Target, lactate dehydrogenase from Hymenobacteraceae (possibly one domain of it): MKVIAYGIRPSEKGLLAQANHKKHEITLISNPLSAETAFYAQGKEAVIVFAPSGVSGHALKVLAALGIRFIATRFDGPGPGSPGKGTAARLGILWANVTVPSTPGQAPSLEDLQRAAAQTIRQLDDWQLLA
Starting binder, a nanobody of 114 residues numbered sequentially: QVQLVETGGGLVQPGGSLRLSCTASGFTISDKSMTWYRQAPGKQRELVAVIGKSGSVSNYTDSVRGRFTISRDNTKNMVYLQMNSLKPEDTAVYYCNVWGGGSWGQGTQVTVSS

Co-folded model of the target and the binder:
């Protein structure tokens, strides 16, 4: 599956690549997802958003117009449900949150980040079967 | 002519069950991923469930996961939604469609009320 990952930190690029094992074609960019950067998803099927503050309705409309059907969000800690989730459902976009729960105020362990990367790839695997 | 006809809606008490059916005509569903949407009063239509072409893979929004089951019968050109443990929040008109499709049926009303 052709995927673009927004806002990925250098420390997580290797973890995602290791979990992926070249299975999906994942483009990695450091830019956060916005209405202005959403056009980089042209030709992609899924989007991963690292450490989102929310996904704007404008960005979601651009993604939907490009044919994006899947969004995975990566939260560090328990997510309260992204503000964009309802809009994604209205646009026919499936939404999954991948959380890295740990002690509040403490950075996630390497093992936690490895598990989150694997869960993210498993989510892409399941979605690929839907397409 | 492409048509989608939803049936099986009704009035049910909280905790009850309903089974919705969708009959497609004018095209075959066998090579398409199929969806159910719902539209609650005063709200926009939203995706509820998706089923892949073979029927072996499905996905749901969090609000219905574990309670609703989407299924398909490609030989009958039909899609189903089994709805269990119904809640008042599930009250809506339910629509089936091809994933990304632009043609809508009339839908079927589901009302969950004590």
């Amino acid at each position: 599956m052709k995927v673009i990952a927004y806002g990925i930190r250098p420390s997580e690029k290797g973890l995602l690549a290791q979990a992926n094992h070249k299975k999906h074609e994942i483009t990695l960019i450091s830019n956060p997802l916005s209405a202005e950067t959403a056009f980089y998803a042209q030709g992609k099927e899924a989007v991963i958003v690292f450490a989102p503050s929310g996904v704007s309705g404008h960005a979601l409309k651009v993604l939907a117009a490009l044919g994006i059907r899947f969004i995975a969000t990566r939260f560090d800690g328990p997510g309260p449900g992204s503000p964009g989730k309802g809009t994604a459902a209205r646009l026919g976009i499936l939404w999954a949150n991948v959380t890295v729960p740990s002690t509040p105020g403490q950075a996630p362990s390497l093992e936690d980040l490895q598990r989150a990367a694997a869960q993210t790839i498993r989510q892409l695997d399941d979605w690929q079967l839907l397409a | 002519q492409v048509q989608l006809v939803e049936t099986g809606g009704g009035l049910v008490q909280p905790g009850g069950s309903l089974r919705l059916s969708c009959t497609a005509s004018g095209f075959t569903i066998s090579d398409k991923s199929m969806t159910w949407y719902r539209q609650a009063p005063g709200k926009q239509r939203e995706l509820v469930a998706v089923i892949g072409k073979s029927g072996s893979v499905s996905n749901y929004t969090d609000s219905v996961r574990g309670r609703f089951t989407i299924s398909r019968d490609n030989t009958k050109n039909m899609v189903y939604l089994q709805m269990n443990s119904l809640k008042p929040e599930d009250t809506a008109v339910y629509y089936c469609n091809v994933w990304g499709g632009g043609s809508w049926g009339q839908g079927t009303q589901v009302t969950v009320s004590s």

The starting nanobody was modelled against a mixed surface of the target. A nonpolar part, formed by target residues Phe70, Leu94, Leu129 and Leu130, lay beside a polar rim containing Lys85, Arg69 and Arg90. From the binder's CDR2, Val50 packed against Leu94, Val57 against Leu129 and Leu130, and Asn59 against Leu94 and Leu130. In CDR1, the Ser33 side chain hydrogen-bonded to the backbone of Leu130. In CDR3, Trp99 packed against Arg69, Phe70 and Leu94 and hydrogen-bonded to the backbone of Gly92. Framework residues completed the contact: Gln44 hydrogen-bonded to Arg90, Leu47 packed on Ala89, Gly92 and Leu94 and paired with Ala89 backbone to backbone, Glu46 rested on Ala89, and Asp62 formed a salt bridge with Lys85.

Every structure and every outcome below is a prediction model's reading of the interface; none was measured at the bench, and whether any of these designs really binds is unknown. Each candidate was compared with the parent sequence, meaning the best design up to that point.

The first candidate carried V50L. Val50 sat in CDR2 with its side chain against target Leu94. The mutation was predicted to be strongly harmful, and the parent sequence was kept. The model gave no dependable placement for Leu50. The longer side chain may have been too large for the space that Val50 filled.

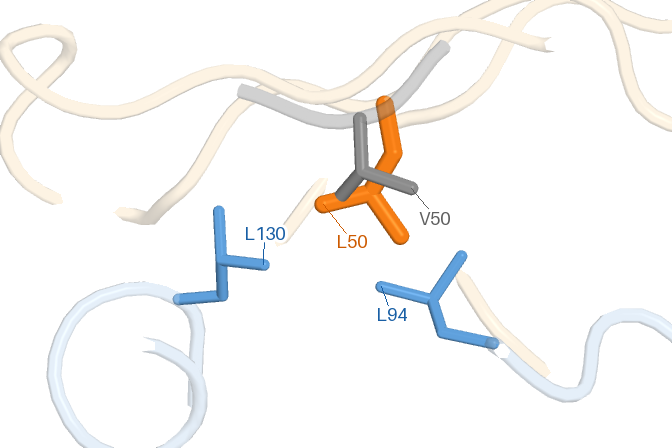
Close-up of V50L, with the old side chain in gray, the new one in orange and target residues Leu94 and Leu130 in blue. Here and below, any dashes link polar atoms that lie close in one sampled model; the text goes by what most predictions agree on, which may be fewer bonds.

The next candidate combined V57T in CDR2 with W99R in CDR3. Val57 had packed on Leu129 and Leu130, while Trp99 had covered Arg69, Phe70 and Leu94 and hydrogen-bonded to the Gly92 backbone. Predicted binding was greatly reduced, and the parent sequence stood. Neither new side chain was placed with confidence. Replacing an aromatic ring with a positive charge close to target Arg69 probably hurt, but the pair was tested together, so the share of each mutation is unknown.

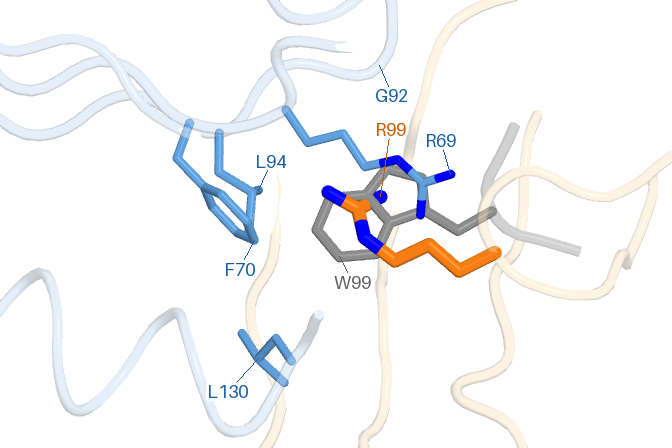
Close-up of W99R, made together with V57T, near target residues Arg69, Phe70, Gly92, Leu94 and Leu130.

S58Y came next. Ser58, also in CDR2, lay near Leu130 but made only marginal contact with it. The mutation was predicted to be harmful, and the parent sequence was unchanged. No reliable position was modelled for Tyr58, so its contacts cannot be described; a large ring in place of a very small side chain may have crowded this edge of the interface.

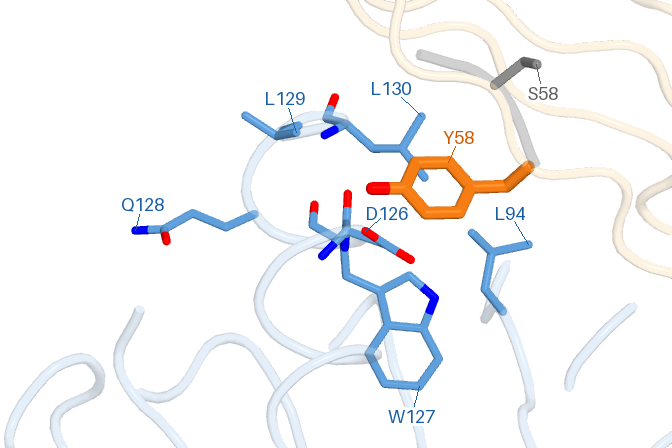
Close-up of S58Y, laid onto the parent pose, with target residues including Leu94, Trp127, Leu129 and Leu130.

A further CDR2 candidate joined K53I to V57W. Lys53 had been at the margin, just reaching Ala131, whereas Val57 packed on Leu129 and Leu130. Predicted binding was reduced by a wide margin, and neither mutation was carried forward. The model settled on no clear arrangement for either residue. The bulk of Trp57 is a plausible cause, though this candidate alone could not separate it from the loss of Lys53.

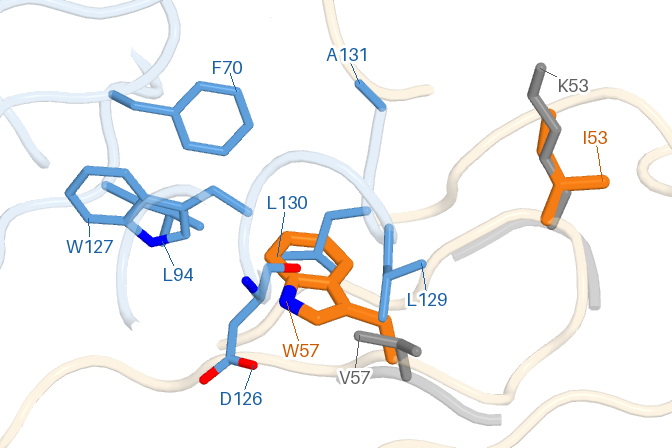
Close-up of V57W and K53I, laid onto the parent pose, with target residues including Leu94, Leu129, Leu130 and Ala131.

S33D then altered CDR1, where the Ser33 side chain hydrogen-bonded to the backbone of Leu130. The mutation was predicted to be severely harmful, and Ser33 was retained. Asp33 had no trustworthy modelled pose. Its negative charge, in place of a neutral hydroxyl group, was probably poorly suited to this spot.

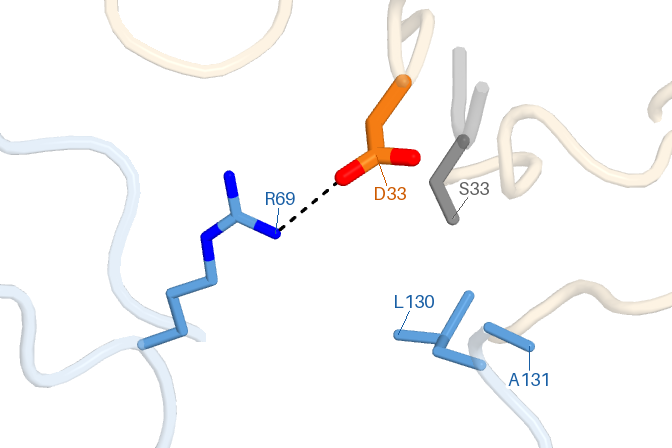
Close-up of S33D near target residues Arg69, Leu130 and Ala131.

N59F replaced the CDR2 residue that packed on Leu94 and Leu130. Predicted binding was reduced, and the parent sequence kept Asn59. Phe59 could not be positioned with confidence. The nonpolar neighbors might seem to invite an aromatic ring, but Phe is much larger than Asn and may not have fit.

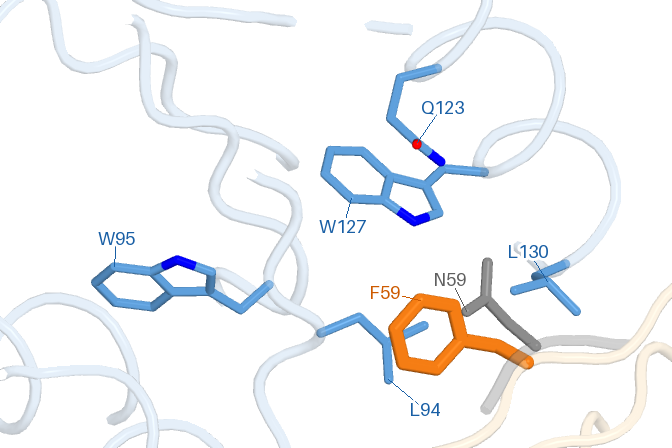
Close-up of N59F near target residues Leu94, Trp95, Gln123, Trp127 and Leu130.

Another candidate paired S58A with G100W. Ser58 made slight contact with Leu130, and Gly100, in CDR3, only grazed Arg69. The pair was predicted to be helpful, and both mutations entered the parent sequence. Ala58 stayed at the margin of Leu130, but Trp100 packed on Ala64, Gly67, Ile68 and Arg69 and its side chain hydrogen-bonded to the backbone of Gly92. The large new aromatic surface was the likelier source of the gain, although the two mutations were not tested apart.

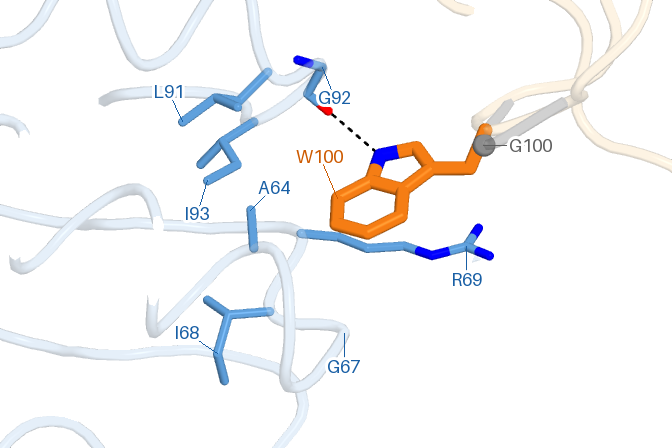
Close-up of G100W, made together with S58A, near target residues Ala64, Gly67, Ile68, Arg69 and Gly92.

With that parent, A58H and N59Q were tried together. Ala58 had little contact with Leu130, and Asn59 packed on Leu94 and Leu130. The combination was predicted to be harmful, so Ala58 and Asn59 remained. His58 still made only slight contact with Leu130. Gln59 kept Leu94, lost its packing on Leu130, and gained hydrogen bonds to the Trp95 backbone and to Trp127. The added hydrogen bonds evidently did not pay for the change, and the contacts do not show why.

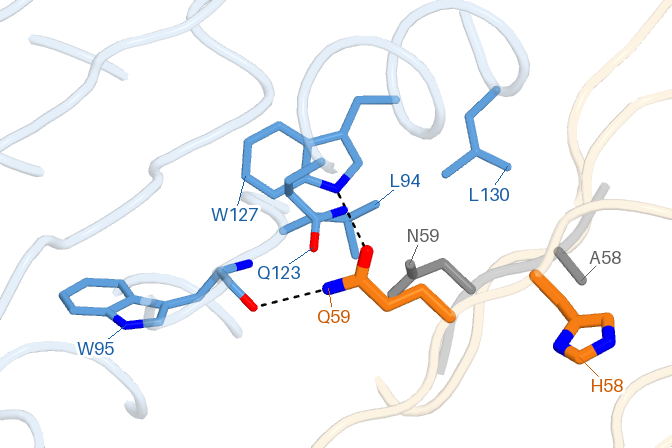
Close-up of N59Q and A58H near target residues Leu94, Trp95, Gln123, Trp127 and Leu130.

A58N and W100Q followed as a pair. Ala58 was peripheral, while Trp100 packed on Ala64, Gly67, Ile68 and Arg69 and hydrogen-bonded to the Gly92 backbone. Predicted binding fell sharply, and neither mutation was kept. Both new residues lacked a confident placement. Loss of the broad Trp100 ring was a likely contributor, but Asn58 could also have played a part.

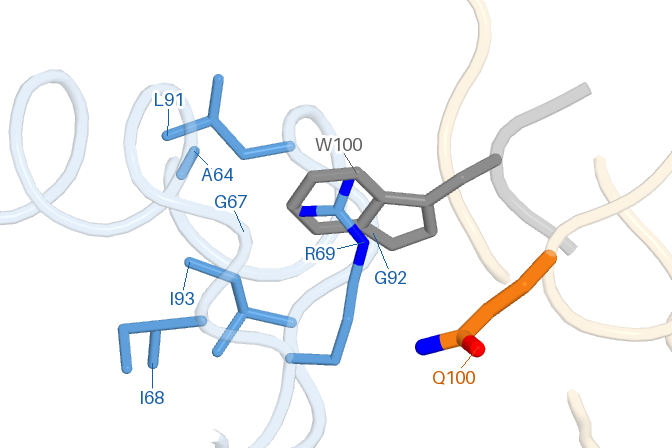
Close-up of W100Q, made together with A58N, near target residues Ala64, Gly67, Ile68, Arg69 and Gly92.

The following candidate combined S33T in CDR1 with I51V in CDR2. Ser33 hydrogen-bonded to the Leu130 backbone, and Ile51 only skirted Leu130. Predicted binding was improved, and both mutations were carried forward. Thr33 preserved the hydrogen bond, and Val51 remained at the fringe of Leu130. Thr keeps the hydroxyl group of Ser, which may explain why it was accepted, but the listed contacts were unchanged and do not account for the gain or assign it to either mutation.

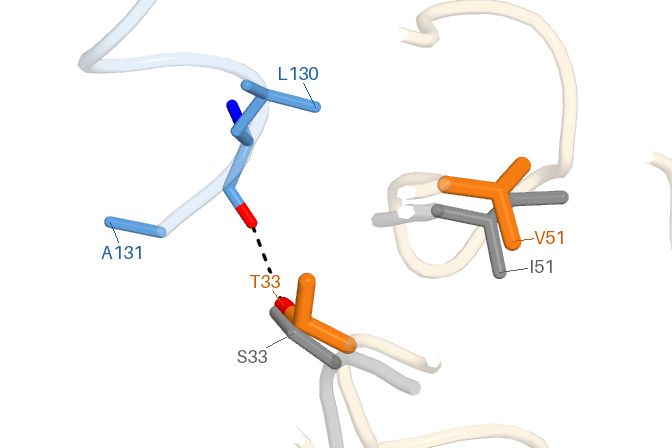
Close-up of S33T and I51V near target residues Leu130 and Ala131.

V57L was tested alone. Val57 packed on Leu129 and Leu130. The mutation was predicted to be strongly harmful, and Val57 stayed. Leu57 nevertheless packed on the same two target residues. With the contacts preserved, the extra bulk may have imposed a strain that a list of contacts does not reveal.

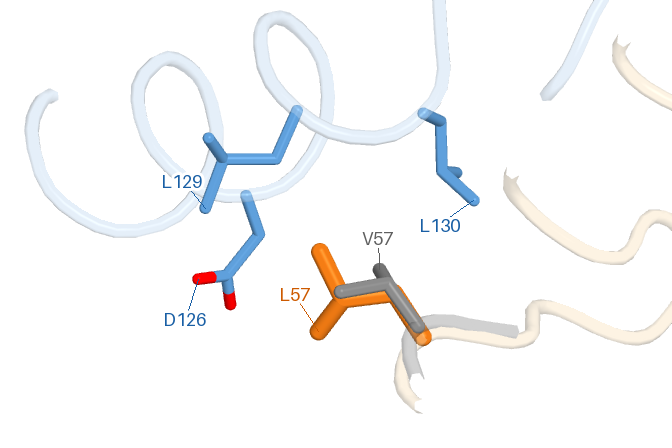
Close-up of V57L near target residues Asp126, Leu129 and Leu130.

V57W was then examined without a companion, again replacing the Val that packed on Leu129 and Leu130. It too was predicted to be very harmful, and the parent sequence was retained. Trp57 had no well-defined pose. This result showed that Trp57 was unfavorable even with Lys53 intact, probably because it was too large.

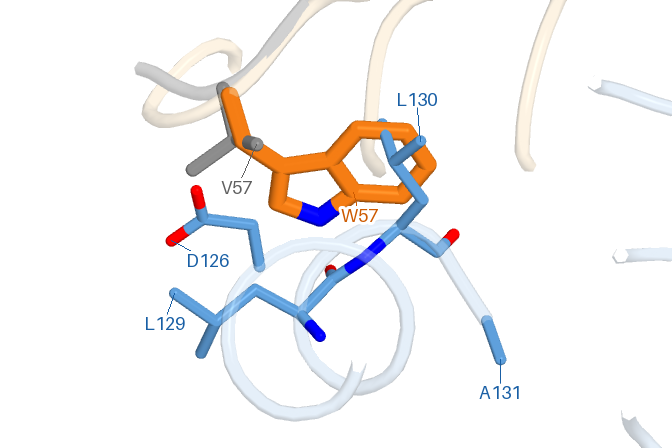
Close-up of V57W, laid onto the parent pose, near target residues Asp126, Leu129, Leu130 and Ala131.

A58S and N59T formed the next pair. Ala58 hardly met Leu130, and in the current parent Asn59 packed on Leu94. Predicted binding was reduced, and both mutations were dropped. Ser58 remained peripheral, while Thr59 packed on Leu94 and also on Leu130. The additional packing did not translate into a better prediction, and the contacts offer no clear reason.

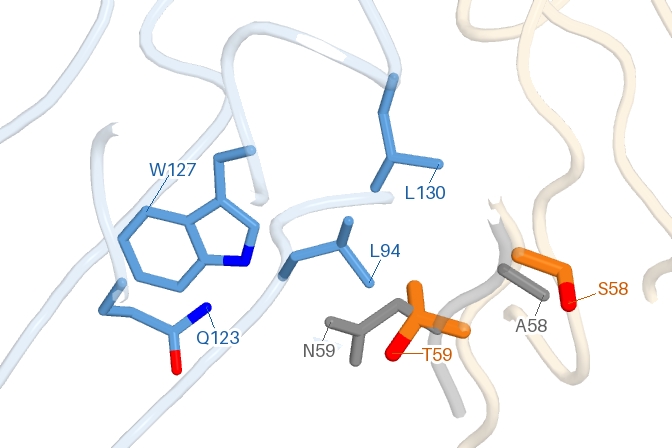
Close-up of N59T and A58S near target residues Leu94, Gln123, Trp127 and Leu130.

V50I returned to the center of CDR2, where Val50 now packed on both Leu94 and Leu130. The mutation was predicted to be greatly harmful, and Val50 was kept. Ile50 held both contacts, but packing was lost elsewhere: Leu47 on Ala89, Asn59 on Leu94, and Trp100 on Gly92. One additional carbon may have been enough to disturb the fit of neighboring residues.

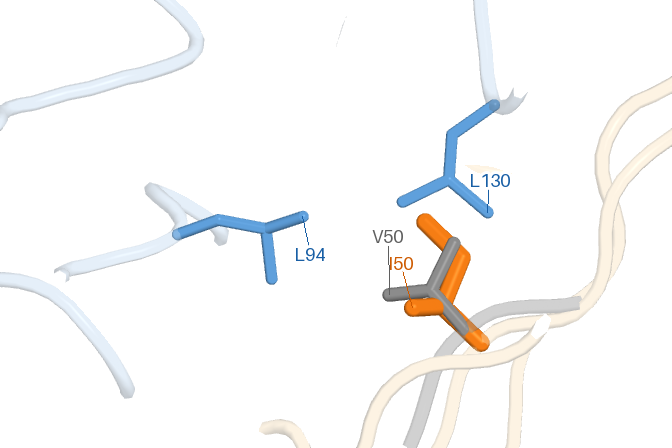
Close-up of V50I near target residues Leu94 and Leu130.

V57A shortened the side chain that packed on Leu129 and Leu130. The mutation was predicted to be helpful, and Ala57 joined the parent sequence. Ala57 still packed on Leu129 but no longer on Leu130, while Asp62 gained packing on Lys85. A smaller residue probably relieved crowding, in keeping with the poor predictions for Leu and Trp here.

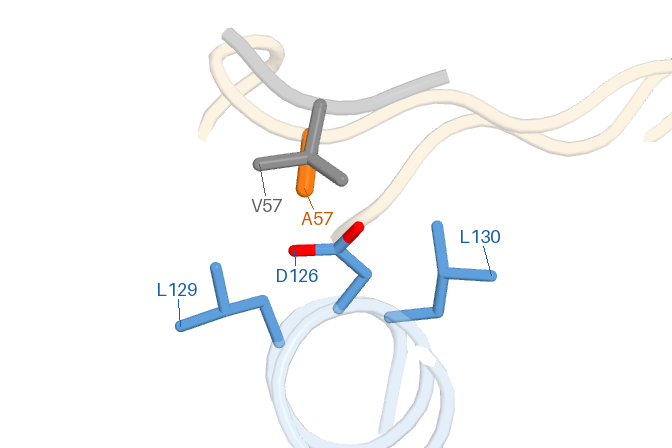
Close-up of V57A near target residues Asp126, Leu129 and Leu130.

That parent sequence was the best design overall. It carried S33T, I51V, V57A, S58A and G100W, and its predicted binding was far better than that of the starting nanobody, with a confidently modelled interface.

Final binder: QVQLVETGGGLVQPGGSLRLSCTASGFTISDKTMTWYRQAPGKQRELVAVVGKSGSAANYTDSVRGRFTISRDNTKNMVYLQMNSLKPEDTAVYYCNVWWGGSWGQGTQVTVSS

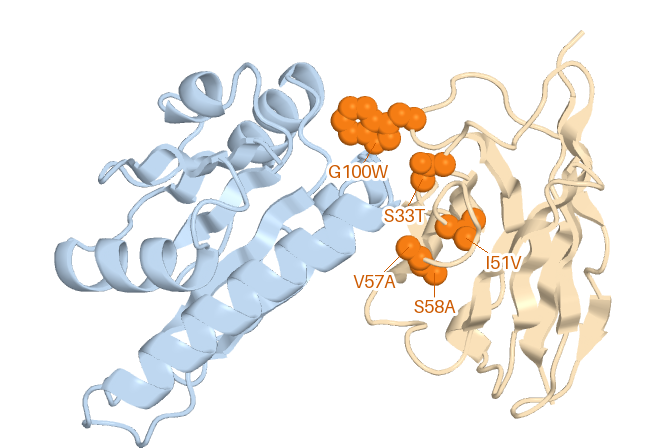
The whole final complex, with the target in pale blue, the binder in pale orange and the side chains that differ from the starting design as orange spheres.

Taken together, the predictions favored a binder that covers this target with two neighboring CDR3 aromatics and a compact CDR2. Trp99 lay over Arg69, Phe70 and Leu94, and Trp100 extended the contact to Ala64, Gly67 and Ile68, with side-chain hydrogen bonds to the backbone of Leu91 and Gly92. Replacing either Trp with a polar or charged residue coincided with a large predicted loss, though always alongside a second mutation.

In CDR2, position 50 favored Val, since Leu and Ile were each strongly unfavorable alone. Position 57 favored Ala over Val, and Leu and Trp were to be avoided; Thr was tried only with W99R and remains unresolved. Position 59 favored Asn: Phe was unfavorable alone, and Gln and Thr were unfavorable in pairs. At position 58, Tyr was unfavorable, and small Ala was retained, although its own benefit was never isolated.

In CDR1, position 33 favored a neutral hydroxyl side chain that can hydrogen-bond to the Leu130 backbone, and Asp was to be avoided. Along the framework, Gln44 met Arg90, Leu47 covered Ala89, Gly92 and Leu94, and Asp62 paired with Lys85. These residues were never varied, so their importance is inferred from modelled contacts alone. The broader caution is that more contacts did not always mean a better prediction: Leu57, Gln59 and Thr59 all kept or gained contacts in candidates that were predicted to be worse.